# Side-chain swaps in a minibinder for LolA

The target was the outer membrane lipoprotein carrier protein LolA from Gammaproteobacteria.

Target sequence: MAALSLALLAMSLAKPAPCGQFEQQKMLPGLSKPLVSPGRYGLRDGALVWHSLSPFESTLIIKGSGLYQQLPGQEPVQLASADNPLVASLASLLPAVIQGDQAALETHFVVSQEAAGLRLVPKDALLKAALEAIDVEGQPPALIRMLEPQGGQTLIQLTPGTCQ

Starting binder: EKIPKLAKVKLVSPDEEKFIFEVEFFDEDGELIEGLSATVEMDKKNPEPEKSKVTYFKDGKEVELPELNNMVGLAVILFFFGLDFFV

This is the structural model for those sequences.
């Protein structure tokens, strides 16, 4: 009874769903309203598919080999190779956050536990020039806040759901 | 001579027809490369980076630097996907 009950509880606390919807808000200096980009994401066959609907429809495909862009009605085109270490760190970020893979995050970030979740601080000097920190809240992850050195912010809200 | 390794974009115009970005460049040590910049004009109806107008400036003068086009293009695309560590 107790052992079975613990197993059922552990199953109910299963790892985050690999698919869902997102809403990205970019806070832009000099603009009164954020740039809002809704979309869907899915982790399939070792790749994260990040399908954004606005300001134009476009899909970012994140693989171990690099970053690819797919526009409607077209074949995917490689944007950048993961042979570039910066590209490799960018390619690992969103999949690691969505999967809750702290070890993967620790490759490129110093990860600390905060009251509301995780705080990621870049290790690389080049990345530090553009990114002060990333806050990840919720379990499974529900909010990603990217903080820039000069006060800019990008918020990504994640809603787990069915793969489509 | 400093070699650009990272482009940082900032959307600076809410123009109805175009996205207009200002671009700064950083070397491998994360240091800003003074006097090197670019602007990108992207047509909202033709949002492909290859069809954008990129203008480079070195020490206040317009120059041709097509070798940086891929770096700038990647930075602009990543801006729209929330991976804009370059903003």

All structures and binding effects are computational predictions, not experimental measurements.

## The C-terminal loop and first strand

Trial 1 made the swap D84P in the starting binder, whose Asp84 formed a salt bridge with target Lys26 but also lay near the like-charged target Glu148. Due to this swap, the predicted interaction was reinforced, and the variant became the parent, the design on which further swaps were made. Pro84 rested against Glu148. Relieving the repulsion, and perhaps stiffening the loop, probably outweighed the lost salt bridge.

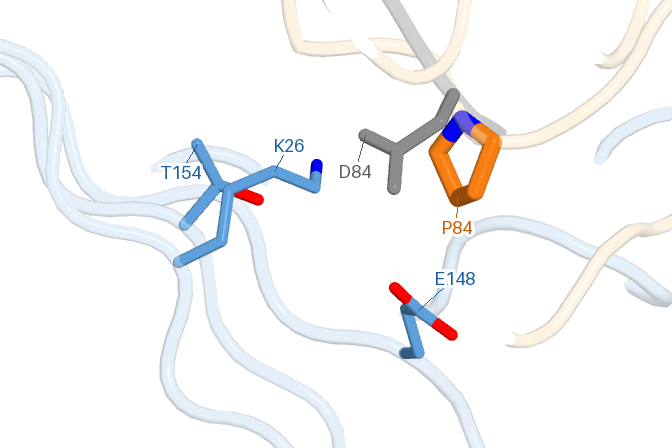
D84P beside target Lys26, Glu148 and Thr154, with the old side chain gray, the new one orange and target residues blue. These views use one predicted model apiece and draw its polar contacts as dashes; the text counts only contacts that most of the models share.

Trial 2 tested K8A+F85Y. Binder Lys8 had touched target Ala130 and paired with Glu148, while binder Phe85 lay against target Leu90, Leu127 and Ala130. The swaps greatly destabilized the modelled complex and were dropped. Ala8 made no steady contact, and Tyr85 left the leucines, keeping Ala130 and hydrogen bonding to the target backbone at Ala129. Either the missing salt bridge or a hydroxyl in a nonpolar site could have been responsible.

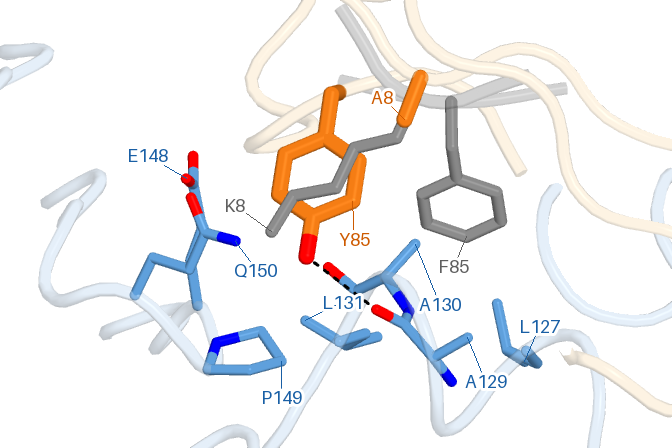
K8A+F85Y near target Leu127, Ala129, Ala130 and Glu148.

Trial 3 combined P14I+V87P, where binder Pro14 had touched target Leu31 and binder Val87 had touched target Leu86 and Leu126. Predicted affinity increased relative to the parent, and both swaps were carried forward. Ile14 kept the Leu31 contact, Pro87 settled against target Leu86, Leu90 and Leu127, and binder Phe85 reached target Leu131. A closer fit of the tail among these leucines was a plausible cause, although neither swap was tested alone.

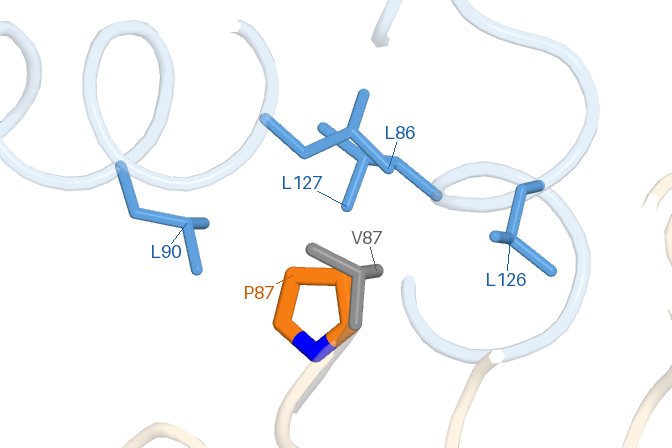
V87P among target Leu86, Leu90, Leu126 and Leu127.

## The strands and the helix

Trial 4 introduced T39I at a third-strand position without steady target contact. The swap left the predicted interaction essentially undisturbed and was not kept. Ile39 made no lasting contact either, so its added hydrophobicity apparently had no partner.

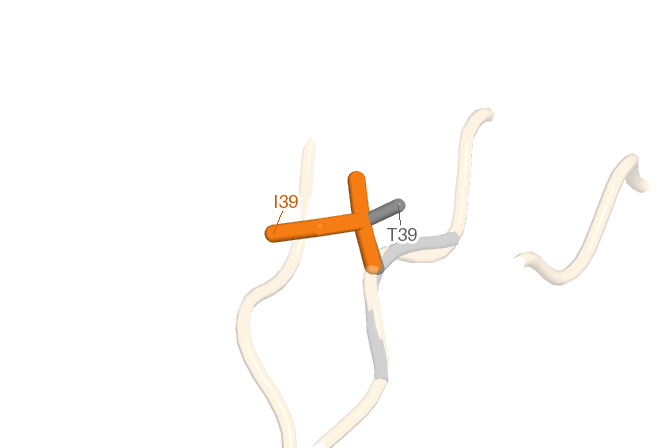
T39I, with no target residue close enough to show.

Trial 5 made S13G in the first strand, where binder Ser13 also lacked steady contact. The modelled complex was about as stable as before, and the parent stayed. Gly13 likewise made none, suggesting that this side chain mattered little to the interface.

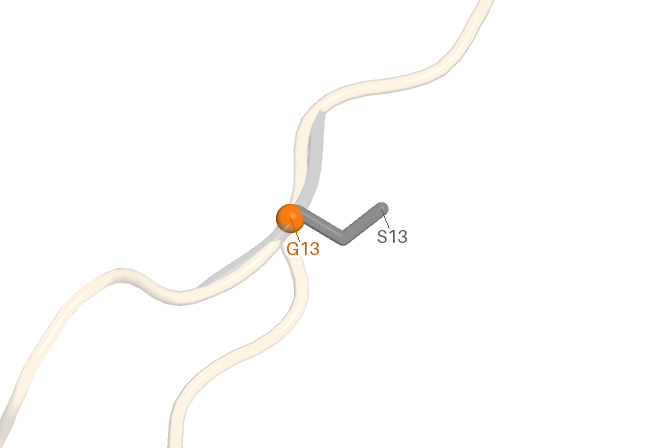
S13G, with no target residue in the immediate vicinity.

Trial 6 tested L6F+F26R. Binder Leu6 had rested on target Leu126 and Ala130, and binder Phe26 on target Ala129. Predicted affinity decreased, and the pair was discarded. Phe6 extended its contacts to Ala129, but Arg26 only grazed Ala129 and target Gln150, and binder Phe85 lost target Leu131. A charged side chain may have suited this nonpolar helix face poorly, or the bulkier Phe6 may have disturbed the tail.

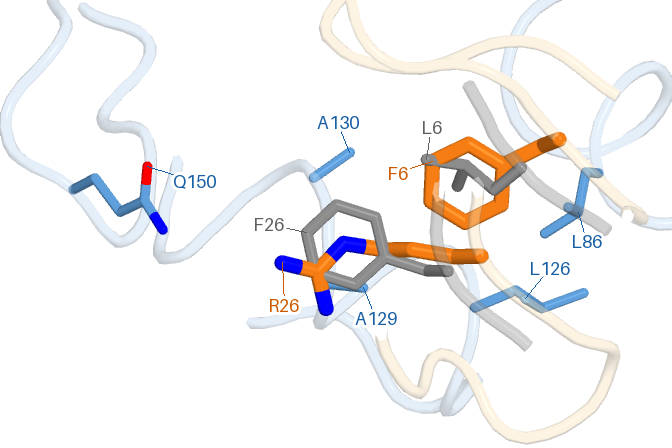
L6F+F26R beside target Leu126, Ala129, Ala130 and Gln150.

Trial 7 paired E48K+F81L. Binder Glu48 had touched target Leu71 and hydrogen bonded to Gln74, while binder Phe81 spanned target Trp50, Ser58, Thr59 and Leu60. Due to these swaps, the predicted interaction was undermined, so neither was kept. Lys48 merely brushed its former partners, and Leu81 retained only Leu60. Both the lost hydrogen bond and leucine's poorer coverage of the target sheet could have contributed.

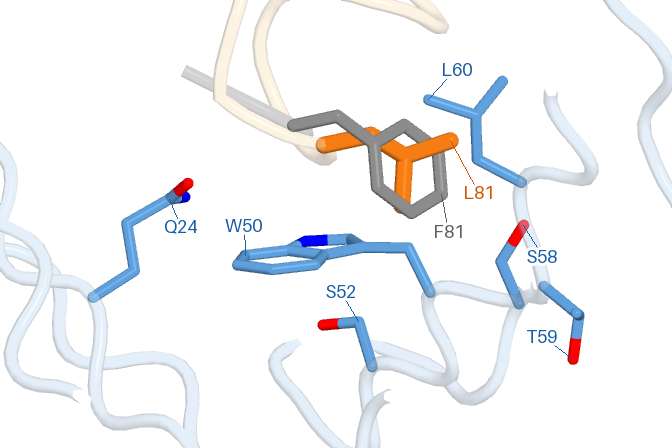
F81L facing target Trp50, Ser58, Thr59 and Leu60.

Trial 8 combined K5A+T39I. Binder Lys5 had skimmed target Leu126, and binder Thr39 had no steady partner. The pair left the modelled complex roughly unchanged and was set aside. Ala5 sat against Leu126, a gain evidently too small to matter, and Ile39 again found no partner.

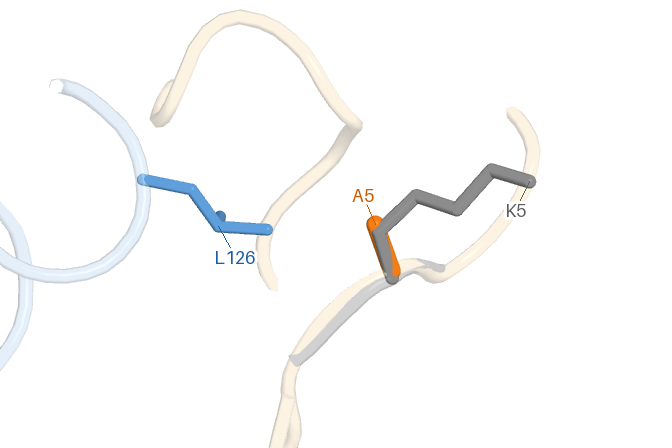
K5A next to target Leu126.

Trial 9 brought together F81L+F85Y. Binder Phe81 had covered the target sheet from Trp50 to Leu60, and binder Phe85 had touched target Leu90, Ala130 and Leu131. Predicted affinity fell sharply, and the parent was retained. Leu81 kept only Leu60, and Tyr85 only Ala130. Both variants containing Tyr85 had lost leucine contacts and fared very poorly, which suggested, without isolating the swap, that this site disfavored a hydroxyl.

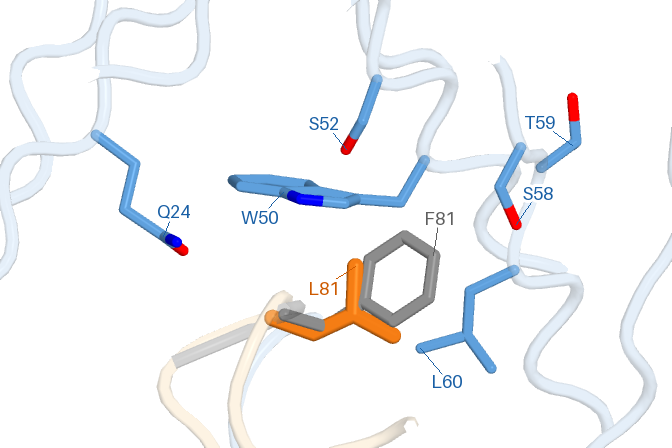
F81L opposite target Trp50, Ser52, Ser58 and Leu60.

Trial 10 tested V40A+K53E, in the third and fourth strands, where neither binder residue had steady target contact. The predicted interaction was strengthened, and this variant became the parent. The new residues made no steady contact either. Elsewhere, binder Lys44 met target Phe56 and binder Pro47 gained target Leu71 and a backbone hydrogen bond with Gln69, while binder Ile77 lost target Gln69 and Leu79. The effect was presumably indirect, and the contacts did not reveal which swap caused it.

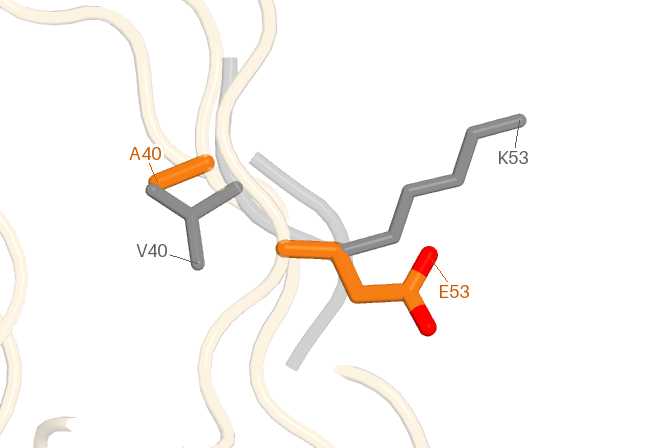
V40A+K53E, with no target residue near enough to draw.

## The helix's aromatic end and the opposite edge

Trial 11 made G30I+F79S. Binder Gly30 had lightly touched target Ala125, Leu126 and Ala129, while binder Phe79 lay against target Lys26 and Leu28 and made a backbone hydrogen bond with Lys26. The pair strongly destabilized the modelled complex and was dropped. Ile30 made fuller contact with glycine's former neighbors, but Ser79 only grazed Lys26, and the salt bridge from binder Lys8 to target Glu148 disappeared. Losing the ring was a likely cost, although isoleucine might also have strained the loop.

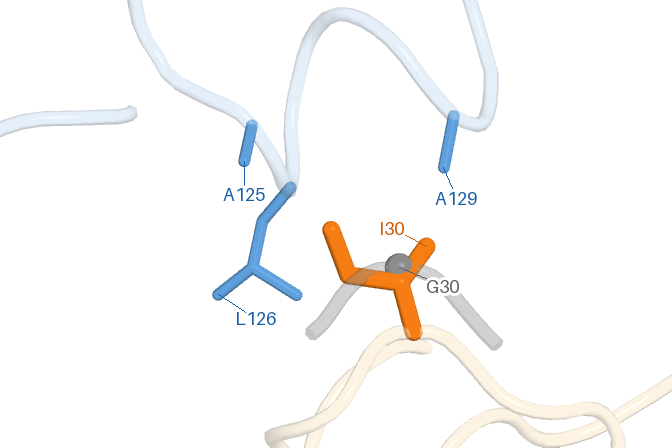
G30I beside target Ala125, Leu126 and Ala129.

Trial 12 tested F79N+F81H, replacing the binder rings that touched target Lys26 and Leu28, and target Trp50, Ser58 and Leu60, respectively. Predicted affinity declined, and the parent stood. Asn79 kept the backbone bond and added a hydrogen bond to Lys26, but lost Leu28. His81 hydrogen bonded to target Ser52 and Ser58, but lost Trp50. These polar bonds, which must compete with water, apparently did not repay the lost nonpolar contact.

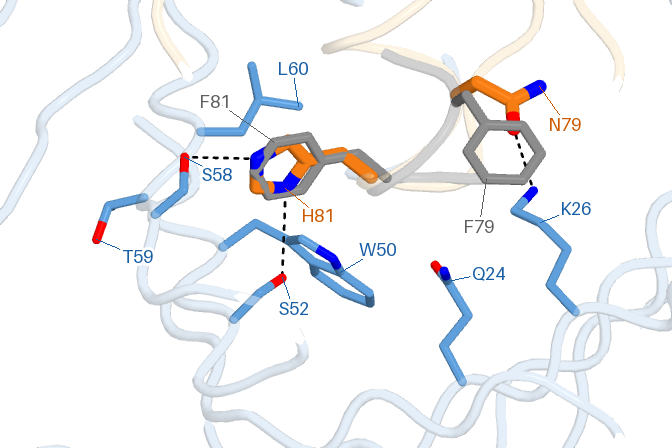
F79N+F81H near target Lys26, Trp50, Ser52, Ser58 and Leu60.

Trial 13 combined F26A+F80I. Binder Phe26 had touched target Ala129, while binder Phe80 contacted target Leu35, Pro55 and Phe56 and made a backbone hydrogen bond with Gln24. Due to these swaps, the predicted interaction was severely undermined, and both were discarded. Ala26 only brushed target Leu126, Ile80 kept its partners except Leu35, and binder Lys8 lost its salt bridge. The smaller side chains probably filled these sites less well, though their separate effects were unresolved.

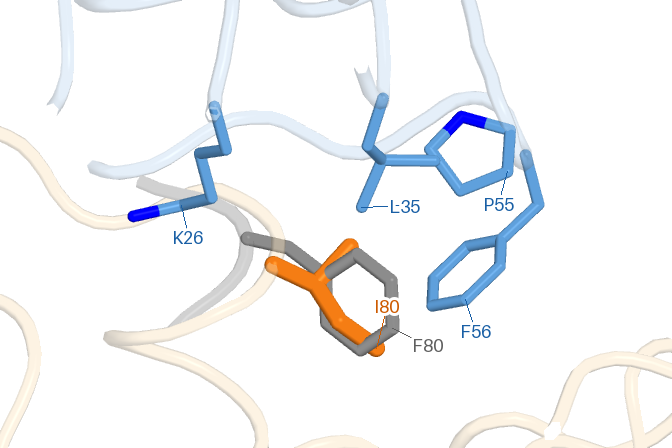
F80I among target Lys26, Leu35, Pro55 and Phe56.

## The loops and the interface rim

Trial 14 introduced P47E. Binder Pro47 had rested against target Phe56 and Leu71, with a backbone hydrogen bond to Gln69. The swap destabilized the modelled complex and was not kept. Glu47 retained only a glancing contact with Leu71, and binder Lys44 lost Phe56. Proline's rigid, nonpolar ring probably suited these hydrophobic neighbors better than a flexible carboxylate side chain.

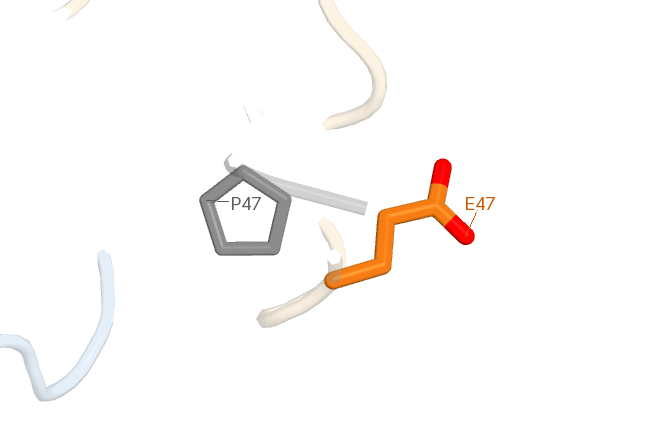
P47E, with the old binder superimposed on the new pose and no target residue close enough to show.

Trial 15 paired D29I+L83W. Binder Asp29 had grazed target Ala125, and binder Leu83 had touched target Met146. Predicted affinity was roughly maintained, so the parent stayed. Ile29 remained marginal, while Trp83 kept Met146 and reached target Leu90 and Leu93. The site seemed to have room for a larger nonpolar group, but the added contacts brought no clear benefit.

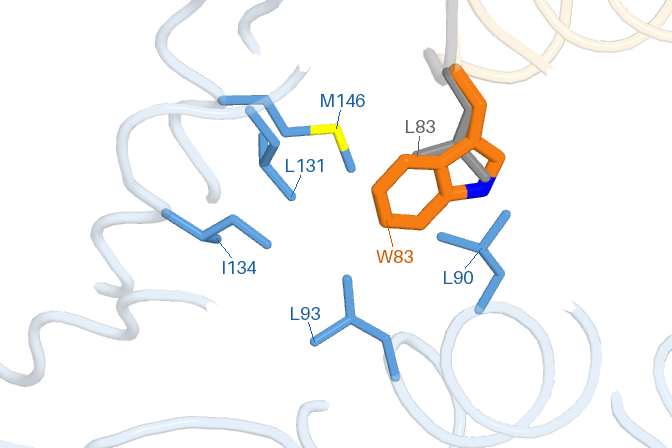
L83W among target Leu90, Leu93 and Met146.

Trial 16 tested F79Q+L83K, replacing the binder residues that lay against target Lys26 and Leu28, and target Met146, respectively. The predicted interaction was greatly weakened, and the pair was dropped. The binder shifted on the target. Gln79 still touched Lys26 and Leu28 but lost the backbone bond, while Lys83 left Met146 and lay against the like-charged Lys26. Repulsion and the missing ring could both have contributed.

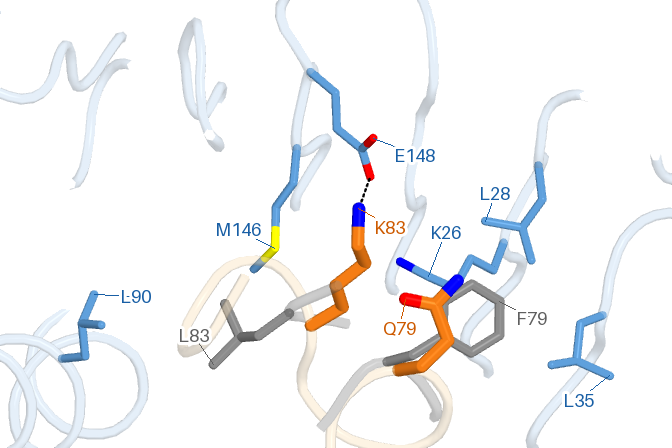
F79Q+L83K near target Lys26, Leu28 and Met146.

Trial 17 made L11M+K44R. Binder Leu11 had touched target Leu28 and Leu31, and binder Lys44 had touched target Phe56. The modelled complex was essentially unchanged in stability, and the parent remained. Met11 kept only Leu28, and Arg44 exchanged Phe56 for a hydrogen bond to the target backbone at Pro55. These conservative swaps may have had small or offsetting effects.

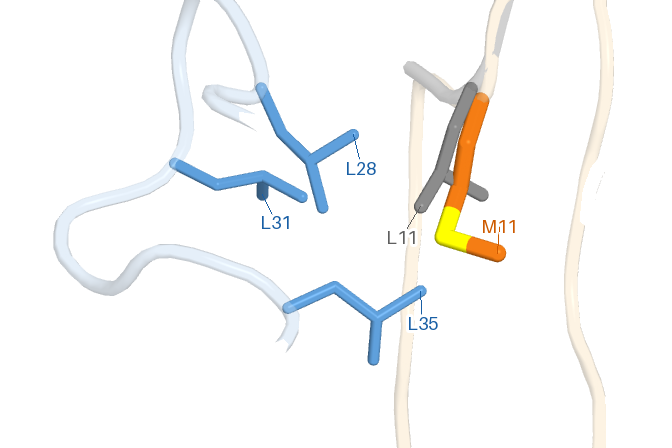
L11M beside target Leu28, Leu31 and Leu35.

Trial 18 combined I14F+F86Y. Binder Ile14 had no steady contact in this parent, and binder Phe86 touched target Ala80 and Val87. Predicted affinity held about level, and neither swap was adopted. Phe14 reached target Leu31 and Leu35, Tyr86 kept both partners, and binder Pro87 gained a backbone hydrogen bond with target Asn84. Position 86 apparently accommodated a hydroxyl, but the new contacts gave no clear advantage.

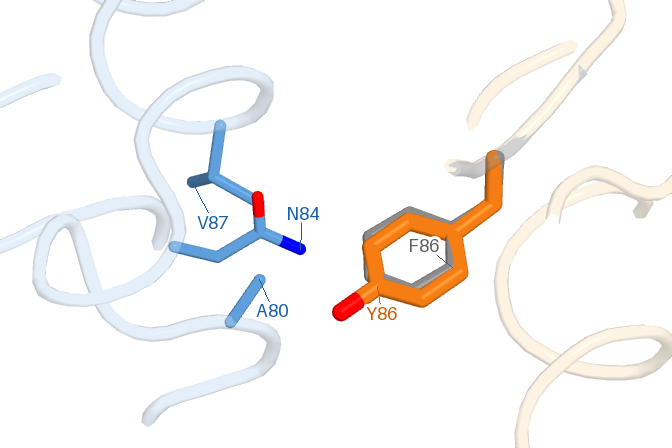
F86Y near target Ala80, Asn84 and Val87.

## The interface as a whole

The best design came from trial 10 and carried P14I+V40A+K53E+D84P+V87P. It was predicted to bind far better than the starting binder, with a confidently modelled interface.

Final binder: EKIPKLAKVKLVSIDEEKFIFEVEFFDEDGELIEGLSATAEMDKKNPEPEKSEVTYFKDGKEVELPELNNMVGLAVILFFFGLPFFP

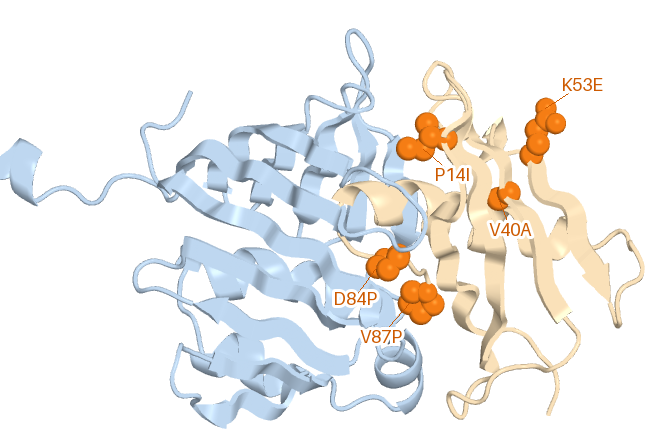
The final complex, with the target pale blue, the binder pale orange and the side chains that differ from the start as orange spheres.

The predictions favored a largely nonpolar interface centered on the binder's helix end and tail. Binder Phe79 covered target Lys26 and Leu28, Phe80 covered Leu35, Pro55 and Phe56, Phe81 covered Trp50, Ser58 and Leu60, and Phe85 covered Leu90, Ala130 and Leu131. Every variant that replaced one of these rings fared worse, though always with another swap present. Backbone hydrogen bonds from binder residues 79, 80 and 82 to target Lys26 and Gln24 accompanied this packing.

Around that core, the predictions favored proline over aspartate at binder position 84, beside target Glu148, and over glutamate at position 47, beside target Phe56 and Leu71. Less directly, they supported Pro87 among the target's leucines, a sizable nonpolar residue at 83, Phe26 against target Ala129, and Lys8 paired with target Glu148. They argued against smaller or more polar replacements for the core rings and against like charges near target Lys26 or Glu148, while extra contacts at the rim offered little predicted gain.